The surface we are covering belongs to a DUF3107 domain-containing protein from Mycobacteriales. It runs from one face of a helix, across several strands bearing both charged and hydrophobic side chains, to a largely polar loop. Our binder is an antibody Fv.

Target sequence: MEIKIGFTDNPRELVINAKGKKEEITNKINDALSKPTDTSAVLSIDDAKGHTHLIRRAAIAYVEIGTESARPVGFA

Starting design: VH: QVQLQQSGTELVMPGASVKMSCKASGYTSTGYKEHWVKQRPGQGLEWIGSIFSGTGSTSHNEKFKGKATLTVDESSSTAYMQLSSLTSEDSAVYFCSRFAPRQDRKEYWGQGTSVTVSS VL: DIVLTQSPAILSVSPGERVSFSCRASQNVFLFLHWYQQRTNESPRLIIKYASQRLSGIPSRFSGSGSGTDFTLSINSVESEDIADYYCQQRFFIPHTFGGGTKLELK

Backbone model:
């Protein structure tokens, strides 16, 4: 499951190939996005290579979730 | 303050290509996501794809694979879309949009570029 | 592709009335549902992101609710400046898709 995260404080886009149950990861993201005023919240996402990404909620400008469909986008 | 200015109206022949631009003014940040949207007369909105200016990484609607090519020149804050092999189905208004996370956290839209493919 | 079905196609109301716009997704899109306003001859404008988060500068009479497959945009007391087409958009699945729109008009 590919996740793209843009930030309020730097010009990078973080791309995570998340490992784990799709529902659990999506629920984590939904919970974080529904609480924009909690400046101490940290979103934790494990990737397919065994790394853990810790993202401060306050730093998130946007989240874009890629599909798990058999039709990948971006063959350009 | 931030404005997205799109290039002017295009009247083109079938089979041709057109390249349109979307230039930001009042915007100084880098690392932005630019989206492109098609609207045919009297119809709704159709997402074409997006490009991240920092890497040139794109996401496309499969319907536009091979039809639309997205590029960006970050130094001039200008995004481009090229439409190839034009048909009457490509006659539409094309919008660009940009989310400005480090400017004011708003989403901006250009005024649209009208493309008419003559028969 | 995720189909977003908006109903009704046209809402006709008097100023000051409350109105609600419906958007139904063909699959669960969780909270990744956004609302746009498009006035005649203008570009779309994002007014609600992630189902319920009103953007800065959007009047408090606008609100959004729902999750999963059923979403609602509401205007508590309609003003003449609110005359527009309203679209929902999902951003959970690629391609991102829009609903067919609902036209708001005054009686």
């Amino acid at each position: 499951m590919e996740i793209k995260i843009g930030f309020t404080d730097n010009p990078r886009e973080l791309v995570i190939n998340a490992k784990g149950k799709k529902e659990e990861i999506t629920n984590k993201i939904n919970d974080a996005l529904s609480k924009p005023t909690d400046t101490s919240a940290v979103l934790s996402i494990d990737d397919a290579k065994g790394h853990t990404h810790l993202i401060r909620r306050a730093a998130i400008a946007y989240v874009e979730i890629g599909t798990e469909s058999a039709r990948p986008v971006g063959f350009a | 303050q931030v404005q997205l200015q799109q290039s002017g109206t295009e009247l083109v022949m079938p089979g041709a290509s057109v390249k349109m631009s979307c230039k930001a003014s009042g915007y100084t940040s880098t690392g932005y996501k630019e989206h492109w949207v098609k609207q045919r007369p009297g119809q709704g909105l159709e997402w074409i794809g997006s490009i991240f200016s920092g890497t040139g990484s794109t996401s496309h609607n499969e319907k536009f694979k091979g039809k639309a090519t997205l590029t960006v020149d970050e130094s001039s804050s200008t995004a481009y879309m090229q439409l190839s092999s034009l048909t009457s189905e490509d006659s539409a208004v094309y919008f660009c949009s940009r989310f400005a996370p480090r400017q004011d956290r708003k989403e901006y839209w250009g005024q649209g570029t009208s493309v008419t493919v003559s028969s | 592709d995720i189909v977003l079905t908006q109903s009704p196609a046209i809402l006709s109301v008097s100023p000051g009335e409350r109105v609600s716009f419906s958007c139904r997704a063909s699959q669960n899109v969780f909270l990744f549902l956004h609302w746009y306003q498009q006035r005649t001859n203008e570009s779309p404008r994002l007014i609600i992101k992630y189902a319920s988060q009103r953007l800065s500068g959007i009047p408090s009479r606008f609100s959004g609710s729902g999750s999963g497959t059923d979403f609602t945009l509401s205007i508590n007391s309609v003003e003449s400046e609110d005359i527009a087409d309203y679209y929902c958009q999902q951003r959970f699945f690629i391609p991102h898709t829009f609903g067919g729109g609902t036209k708001l008009e005054l009686k």

All the structures and binding effects here are computed, and none is measured. The prefixes H: and L: mark the antibody's heavy and light chains, each numbered sequentially, and target residues have no prefix.

At the start, the heavy chain meets the loop and strands, with H:Lys33 forming salt bridges to Glu13 and Glu64, while light-chain phenylalanines lie against the helix. Each new design is made from the running best and compared with it.

## Design 1: H:Phe52

We begin with asparagine in place of H:Phe52, whose ring in CDR-H2 rests against Arg12 and Glu13 in the target's loop.

Predicted affinity decreases, so phenylalanine stays. The asparagine cannot be placed reliably, which leaves us only a guess: a small amide may not replace the ring's broad surface.

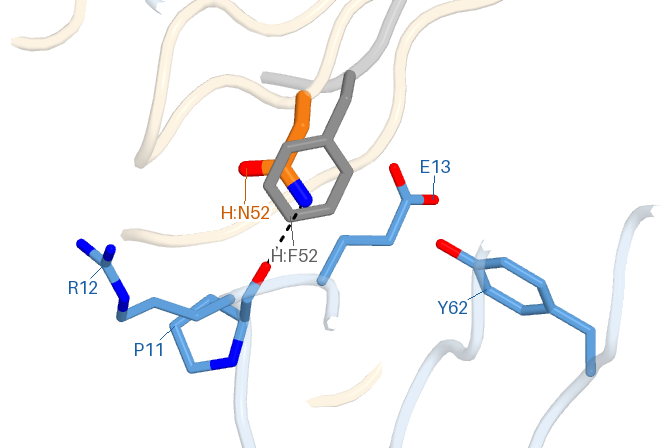
Asparagine (orange) in place of H:Phe52 (gray), with the target's Pro11, Arg12, Glu13 and Tyr62 in blue. Dashes in these pictures mark polar contacts in a single prediction; only those that persist from model to model count as bonds in the text.

## Design 2: L:Gln27

Next comes glutamate in place of L:Gln27, a CDR-L1 residue with no lasting contact with the target.

This design is predicted to bind more tightly and becomes the running best. Glutamate only grazes Lys22, but the antibody shifts, bringing L:Phe30 against Asn27 and L:Phe93 against Lys22. Attraction between opposite charges may help seat the light chain on the helix.

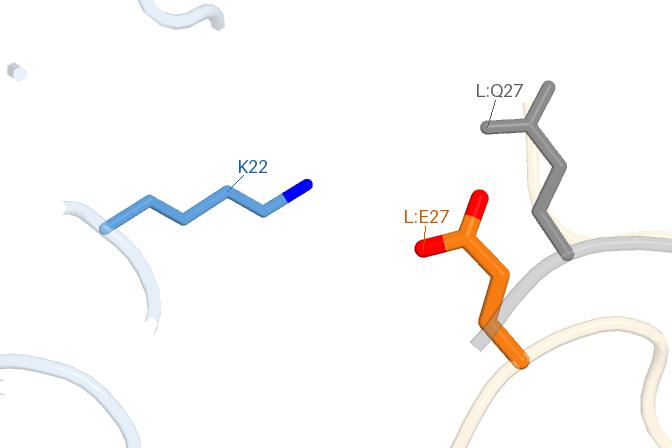
Glutamate in place of L:Gln27, beside Lys22.

## Design 3: H:Thr55, H:Arg105 and L:Phe30

Here we have serine in place of H:Thr55, isoleucine in place of H:Arg105 and tyrosine in place of L:Phe30. Of the old residues, only the phenylalanine consistently touches the target, at Thr26, Asn27 and Asn30 on the helix.

Together they are expected to enhance affinity, and all three carry forward. Tyrosine keeps the ring's packing and adds hydrogen bonds to Thr26 and Asn27, while neither heavy-chain position gains a contact. A hydroxyl plausibly suits this polar patch, although we cannot separate the three contributions.

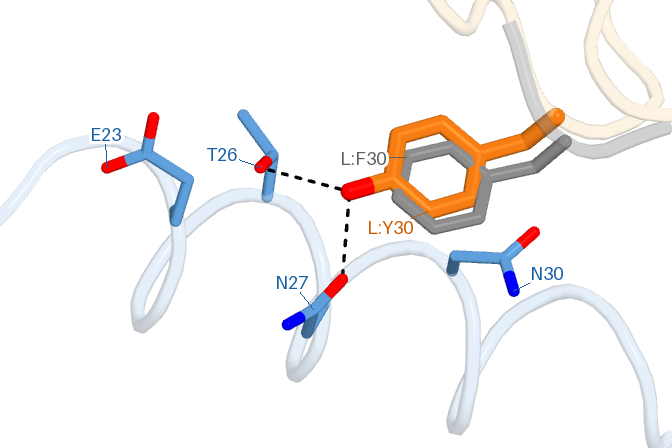
Tyrosine in place of L:Phe30, with Glu23, Thr26, Asn27 and Asn30.

## Design 4: H:Ser59

Now consider threonine in place of H:Ser59, which hydrogen-bonds to Lys4 on a target strand.

The antibody is predicted to bind more weakly, and we keep serine. Threonine also bonds to Lys4, so the contacts do not explain the loss.

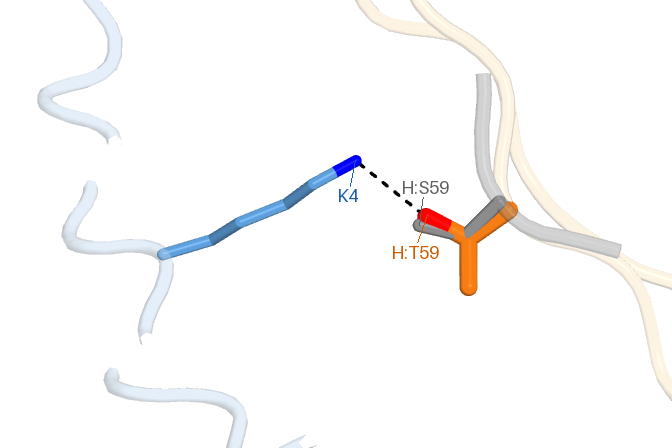
Threonine in place of H:Ser59, next to Lys4.

## Design 5: H:Phe52

What about histidine in place of H:Phe52, the ring lying on Arg12 and Glu13?

Predicted affinity is essentially unchanged, and the running best keeps phenylalanine. Histidine still touches Glu13 and trades the Arg12 contact for a hydrogen bond to the backbone of Pro11. That bond may offset the smaller ring's reduced packing.

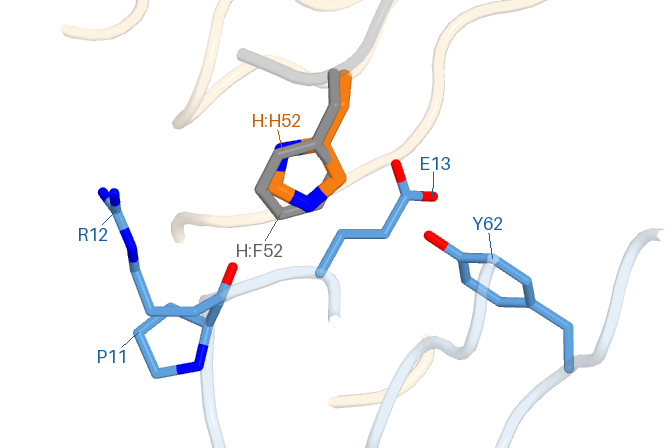
Histidine in place of H:Phe52, among Pro11, Arg12, Glu13 and Tyr62.

## Design 6: L:Tyr50

In CDR-L2 we try asparagine in place of L:Tyr50, which just brushes Ala61.

Predicted affinity increases, giving us a new running best. Asparagine has no stable contact of its own, but L:Tyr30 gains a hydrogen bond to the backbone of Asn27, and L:Ile94 meets Glu64. Perhaps removing a bulky, little-used ring lets the other light-chain loops settle.

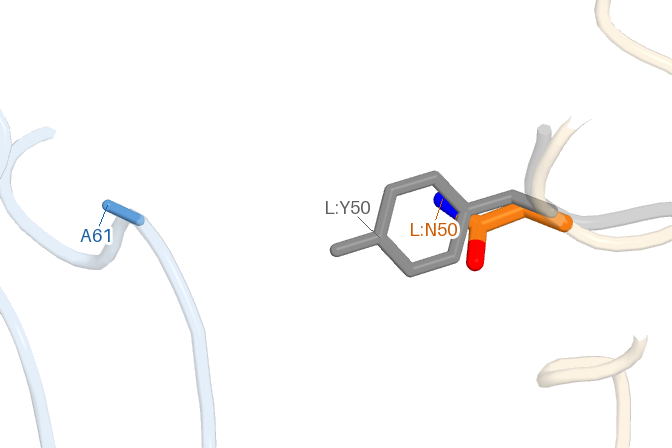
Asparagine in place of L:Tyr50, shown with Ala61.

## Design 7: L:Val29 and L:Leu31

This design has isoleucine in place of L:Val29 and serine in place of L:Leu31. The valine has no regular partner on the target, and the leucine only skims Asn30 and Ser34.

The pair is expected to enhance affinity, and both are kept. Neither new residue steadily engages the target, so the contacts offer no explanation. They flank L:Tyr30 and might influence how its loop sits, but that is conjecture.

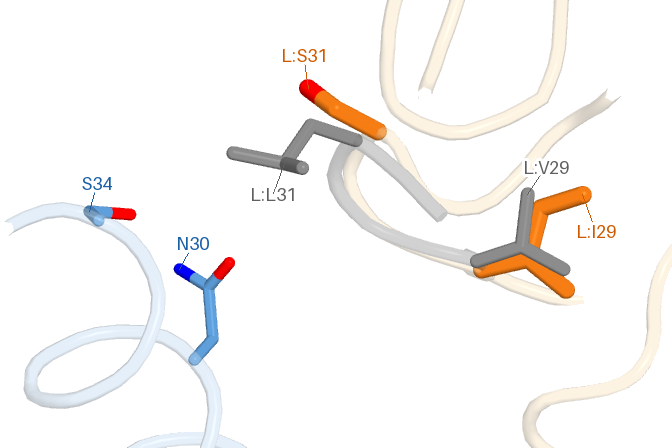
Isoleucine in place of L:Val29 and serine in place of L:Leu31, with Asn30 and Ser34.

## Design 8: H:Phe52, H:Ser59 and L:Phe92

Now take arginine in place of H:Phe52, aspartate in place of H:Ser59 and leucine in place of L:Phe92. Beforehand, H:Phe52 touches Arg12 and Glu13, and H:Ser59 bonds to Lys4. L:Phe92, in CDR-L3, spans helix and strand, contacting Thr26, Ile29, Val63 and Ile65.

Predicted affinity decreases sharply, and all three are dropped. Arginine touches Glu13 and bonds to the Pro11 backbone. Aspartate forms a salt bridge with Lys4 but sits near the negative Glu2 and Glu64. Leucine retains only the packing and backbone hydrogen bond with Ile65, and elsewhere H:Arg102 lets go of Asn10. Repulsion and lost packing are both plausible causes, and we cannot single out one mutation.

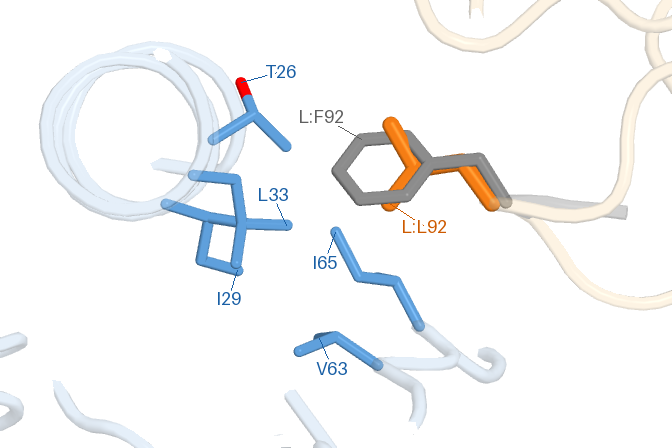
Leucine in place of L:Phe92, with Thr26, Ile29, Leu33, Val63 and Ile65.

## Design 9: H:Arg102

Moving to CDR-H3, we have tryptophan in place of H:Arg102. The arginine lies along the loop from Thr8 to Pro11 and hydrogen-bonds to the backbone of Asn10.

This version is predicted to bind more tightly and takes over as the running best. Tryptophan touches only Asn10 and Pro11, but neighbouring H:Pro101 now meets Phe7 and Tyr62. Meanwhile H:Lys33 leaves Tyr62, and L:Glu27 loses a salt bridge it had formed with Lys22. The broad ring against proline, with new hydrophobic packing next door, seems to outweigh those losses.

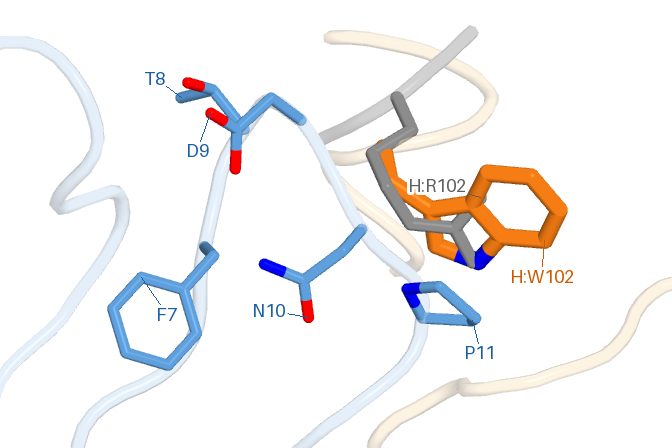
Tryptophan in place of H:Arg102, alongside Phe7 through Pro11.

## Design 10: L:Phe92

Here the mutation is methionine in place of L:Phe92, whose ring sits among Thr26, Ile29, Val63 and Ile65.

It is expected to reduce affinity and is set aside. Methionine holds on to Ile29 and Ile65, including the backbone bond, but misses Thr26 and Val63. L:Tyr30 also loses hydrogen bonds to the helix. A flexible chain probably fills this space less well than a flat ring.

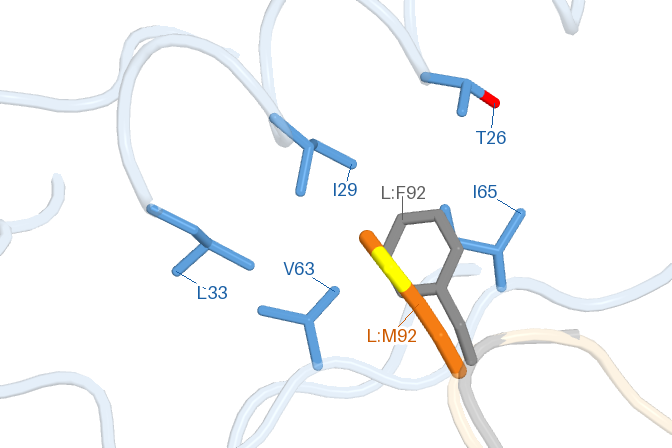
Methionine in place of L:Phe92, amid Thr26, Ile29, Leu33, Val63 and Ile65.

## Design 11: H:Trp102 and L:Asn50

Two starting residues return, with arginine in place of H:Trp102 and tyrosine in place of L:Asn50. The tryptophan rests on Asn10 and Pro11, while the asparagine has no persistent contact.

The result is predicted to bind far more weakly, so the running best stands. Arginine regains Thr8 and the Asn10 backbone bond, and tyrosine grazes Ala61, but H:Pro101 comes away from Phe7 and Tyr62. This agrees with the earlier single mutations and suggests that the recovered contacts are a poor exchange for that packing.

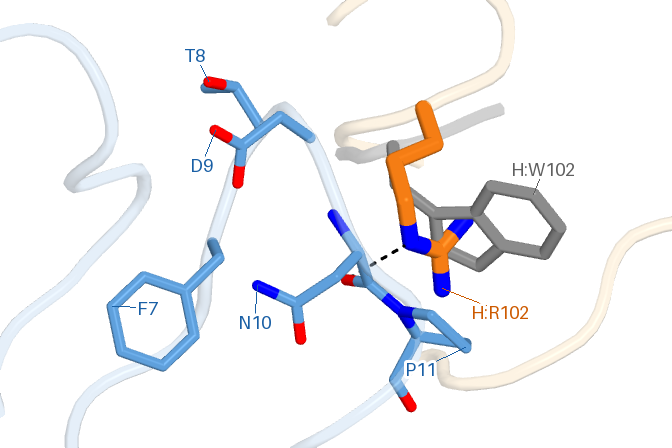
Arginine in place of H:Trp102, with Phe7 through Pro11.

## Design 12: L:Tyr30

Back at the helix, we try methionine in place of L:Tyr30, which lies against Thr26, Asn27 and Asn30 and hydrogen-bonds to the first two.

Predicted affinity decreases, and tyrosine remains. Methionine reaches Thr26 and Asn30 but makes no hydrogen bonds and loses Asn27. Hydrophobic contact alone appears to serve this polar surface less well.

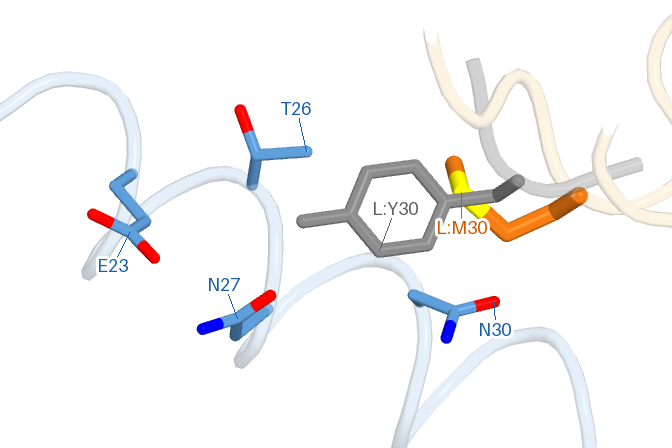
Methionine in place of L:Tyr30, beside Glu23, Thr26, Asn27 and Asn30.

## Design 13: L:Tyr30

Then comes lysine in place of L:Tyr30, replacing the same ring on Thr26, Asn27 and Asn30.

This mutation is expected to reduce affinity greatly and is not kept. Lysine touches only Asn30. It gives up more packing than methionine does, and may also pay for bringing an unpaired charge to the interface.

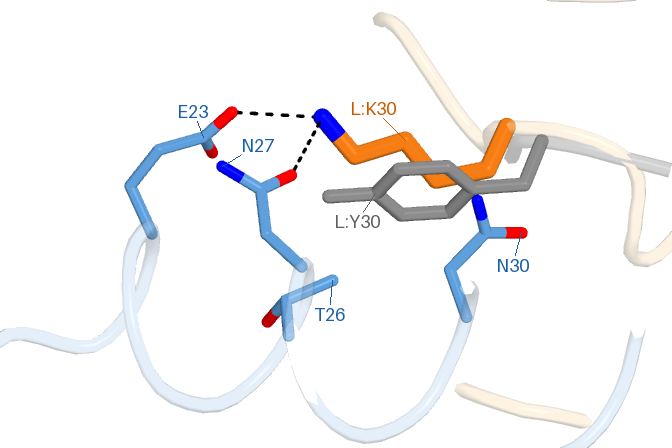
Lysine in place of L:Tyr30, shown with Glu23, Thr26, Asn27 and Asn30.

## Design 14: H:Phe52

On the heavy chain, we put serine in place of H:Phe52, the partner of Arg12 and Glu13.

The design is predicted to bind more weakly, so phenylalanine is retained. Serine finds no steady hold on the target, and H:Pro101 loses Phe7. Taken with asparagine and histidine, this suggests that the position benefits from a ring.

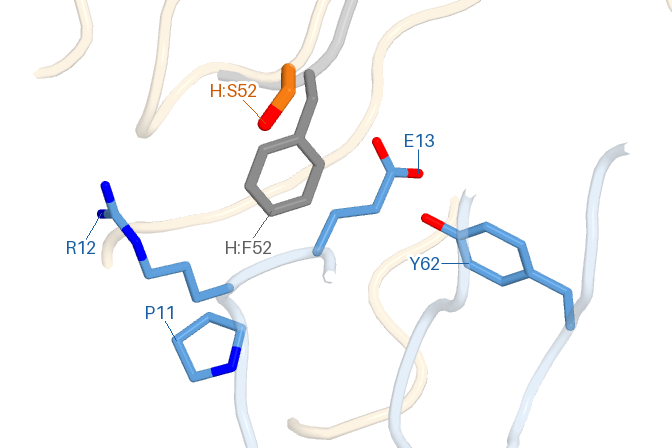
Serine in place of H:Phe52, with Pro11, Arg12, Glu13 and Tyr62.

## Design 15: L:Phe93

In CDR-L3, consider arginine in place of L:Phe93, which nestles against Lys22, Thr26 and Ile65.

Predicted affinity decreases steeply, and the mutation is discarded. Arginine loses that packing and puts a positive charge near Lys22. The antibody shifts, with L:Tyr30 loosening its hold on Asn27 and L:Phe92 leaving Ile29. Repulsion and the missing ring probably both contribute.

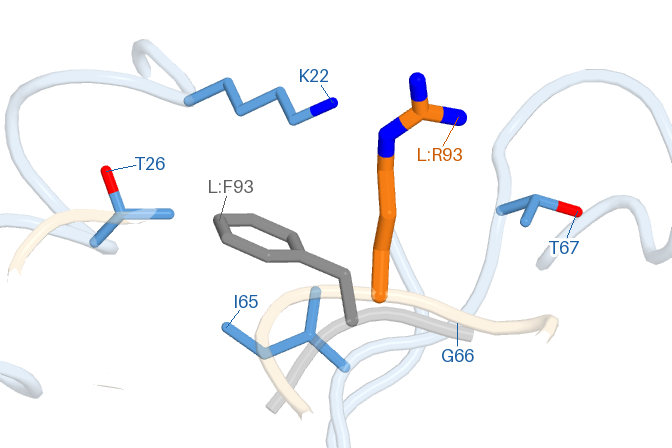
Arginine in place of L:Phe93, with Lys22, Thr26, Ile65, Gly66 and Thr67.

## What the predictions favor

The best design overall is Design 9, predicted to bind far more tightly than the start. It carries H:Ser55, H:Trp102, H:Ile105, L:Glu27, L:Ile29, L:Tyr30, L:Ser31 and L:Asn50.

Its sequence: VH: QVQLQQSGTELVMPGASVKMSCKASGYTSTGYKEHWVKQRPGQGLEWIGSIFSGSGSTSHNEKFKGKATLTVDESSSTAYMQLSSLTSEDSAVYFCSRFAPWQDIKEYWGQGTSVTVSS VL: DIVLTQSPAILSVSPGERVSFSCRASENIYSFLHWYQQRTNESPRLIIKNASQRLSGIPSRFSGSGSGTDFTLSINSVESEDIADYYCQQRFFIPHTFGGGTKLELK

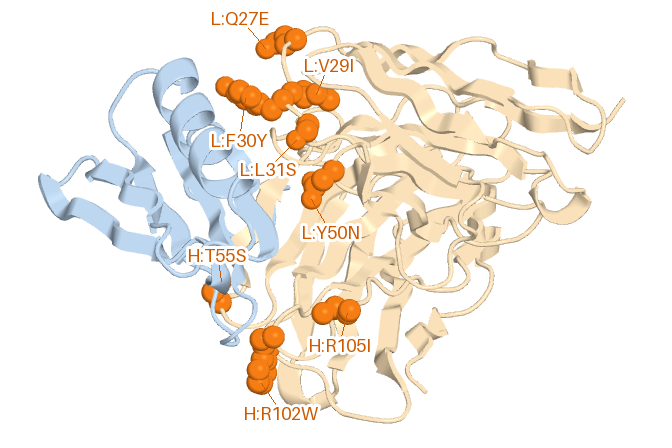
The whole final complex, with the target in pale blue, the antibody in pale orange and side chains that differ from the start as orange spheres.

The predictions favor aromatic rings matched to their surroundings. The polar helix face suits L:Tyr30, which both packs and hydrogen-bonds, while the junction of helix and strand suits L:Phe92 and L:Phe93. The target's loop prefers tryptophan to arginine at H:102, and phenylalanine or histidine at H:52. Around these rings, H:Ser59 bonds to Lys4, and H:Lys33, which is never varied, pairs with Glu13 and Glu64. At the margins, glutamate at L:27 and the compact asparagine at L:50 are favored.

They argue against small polar residues at H:52, threonine at H:59, and flexible chains in place of the rings at L:30 and L:92. Above all, they disfavor trading a ring on the helix for a positive charge, at either L:30 or L:93.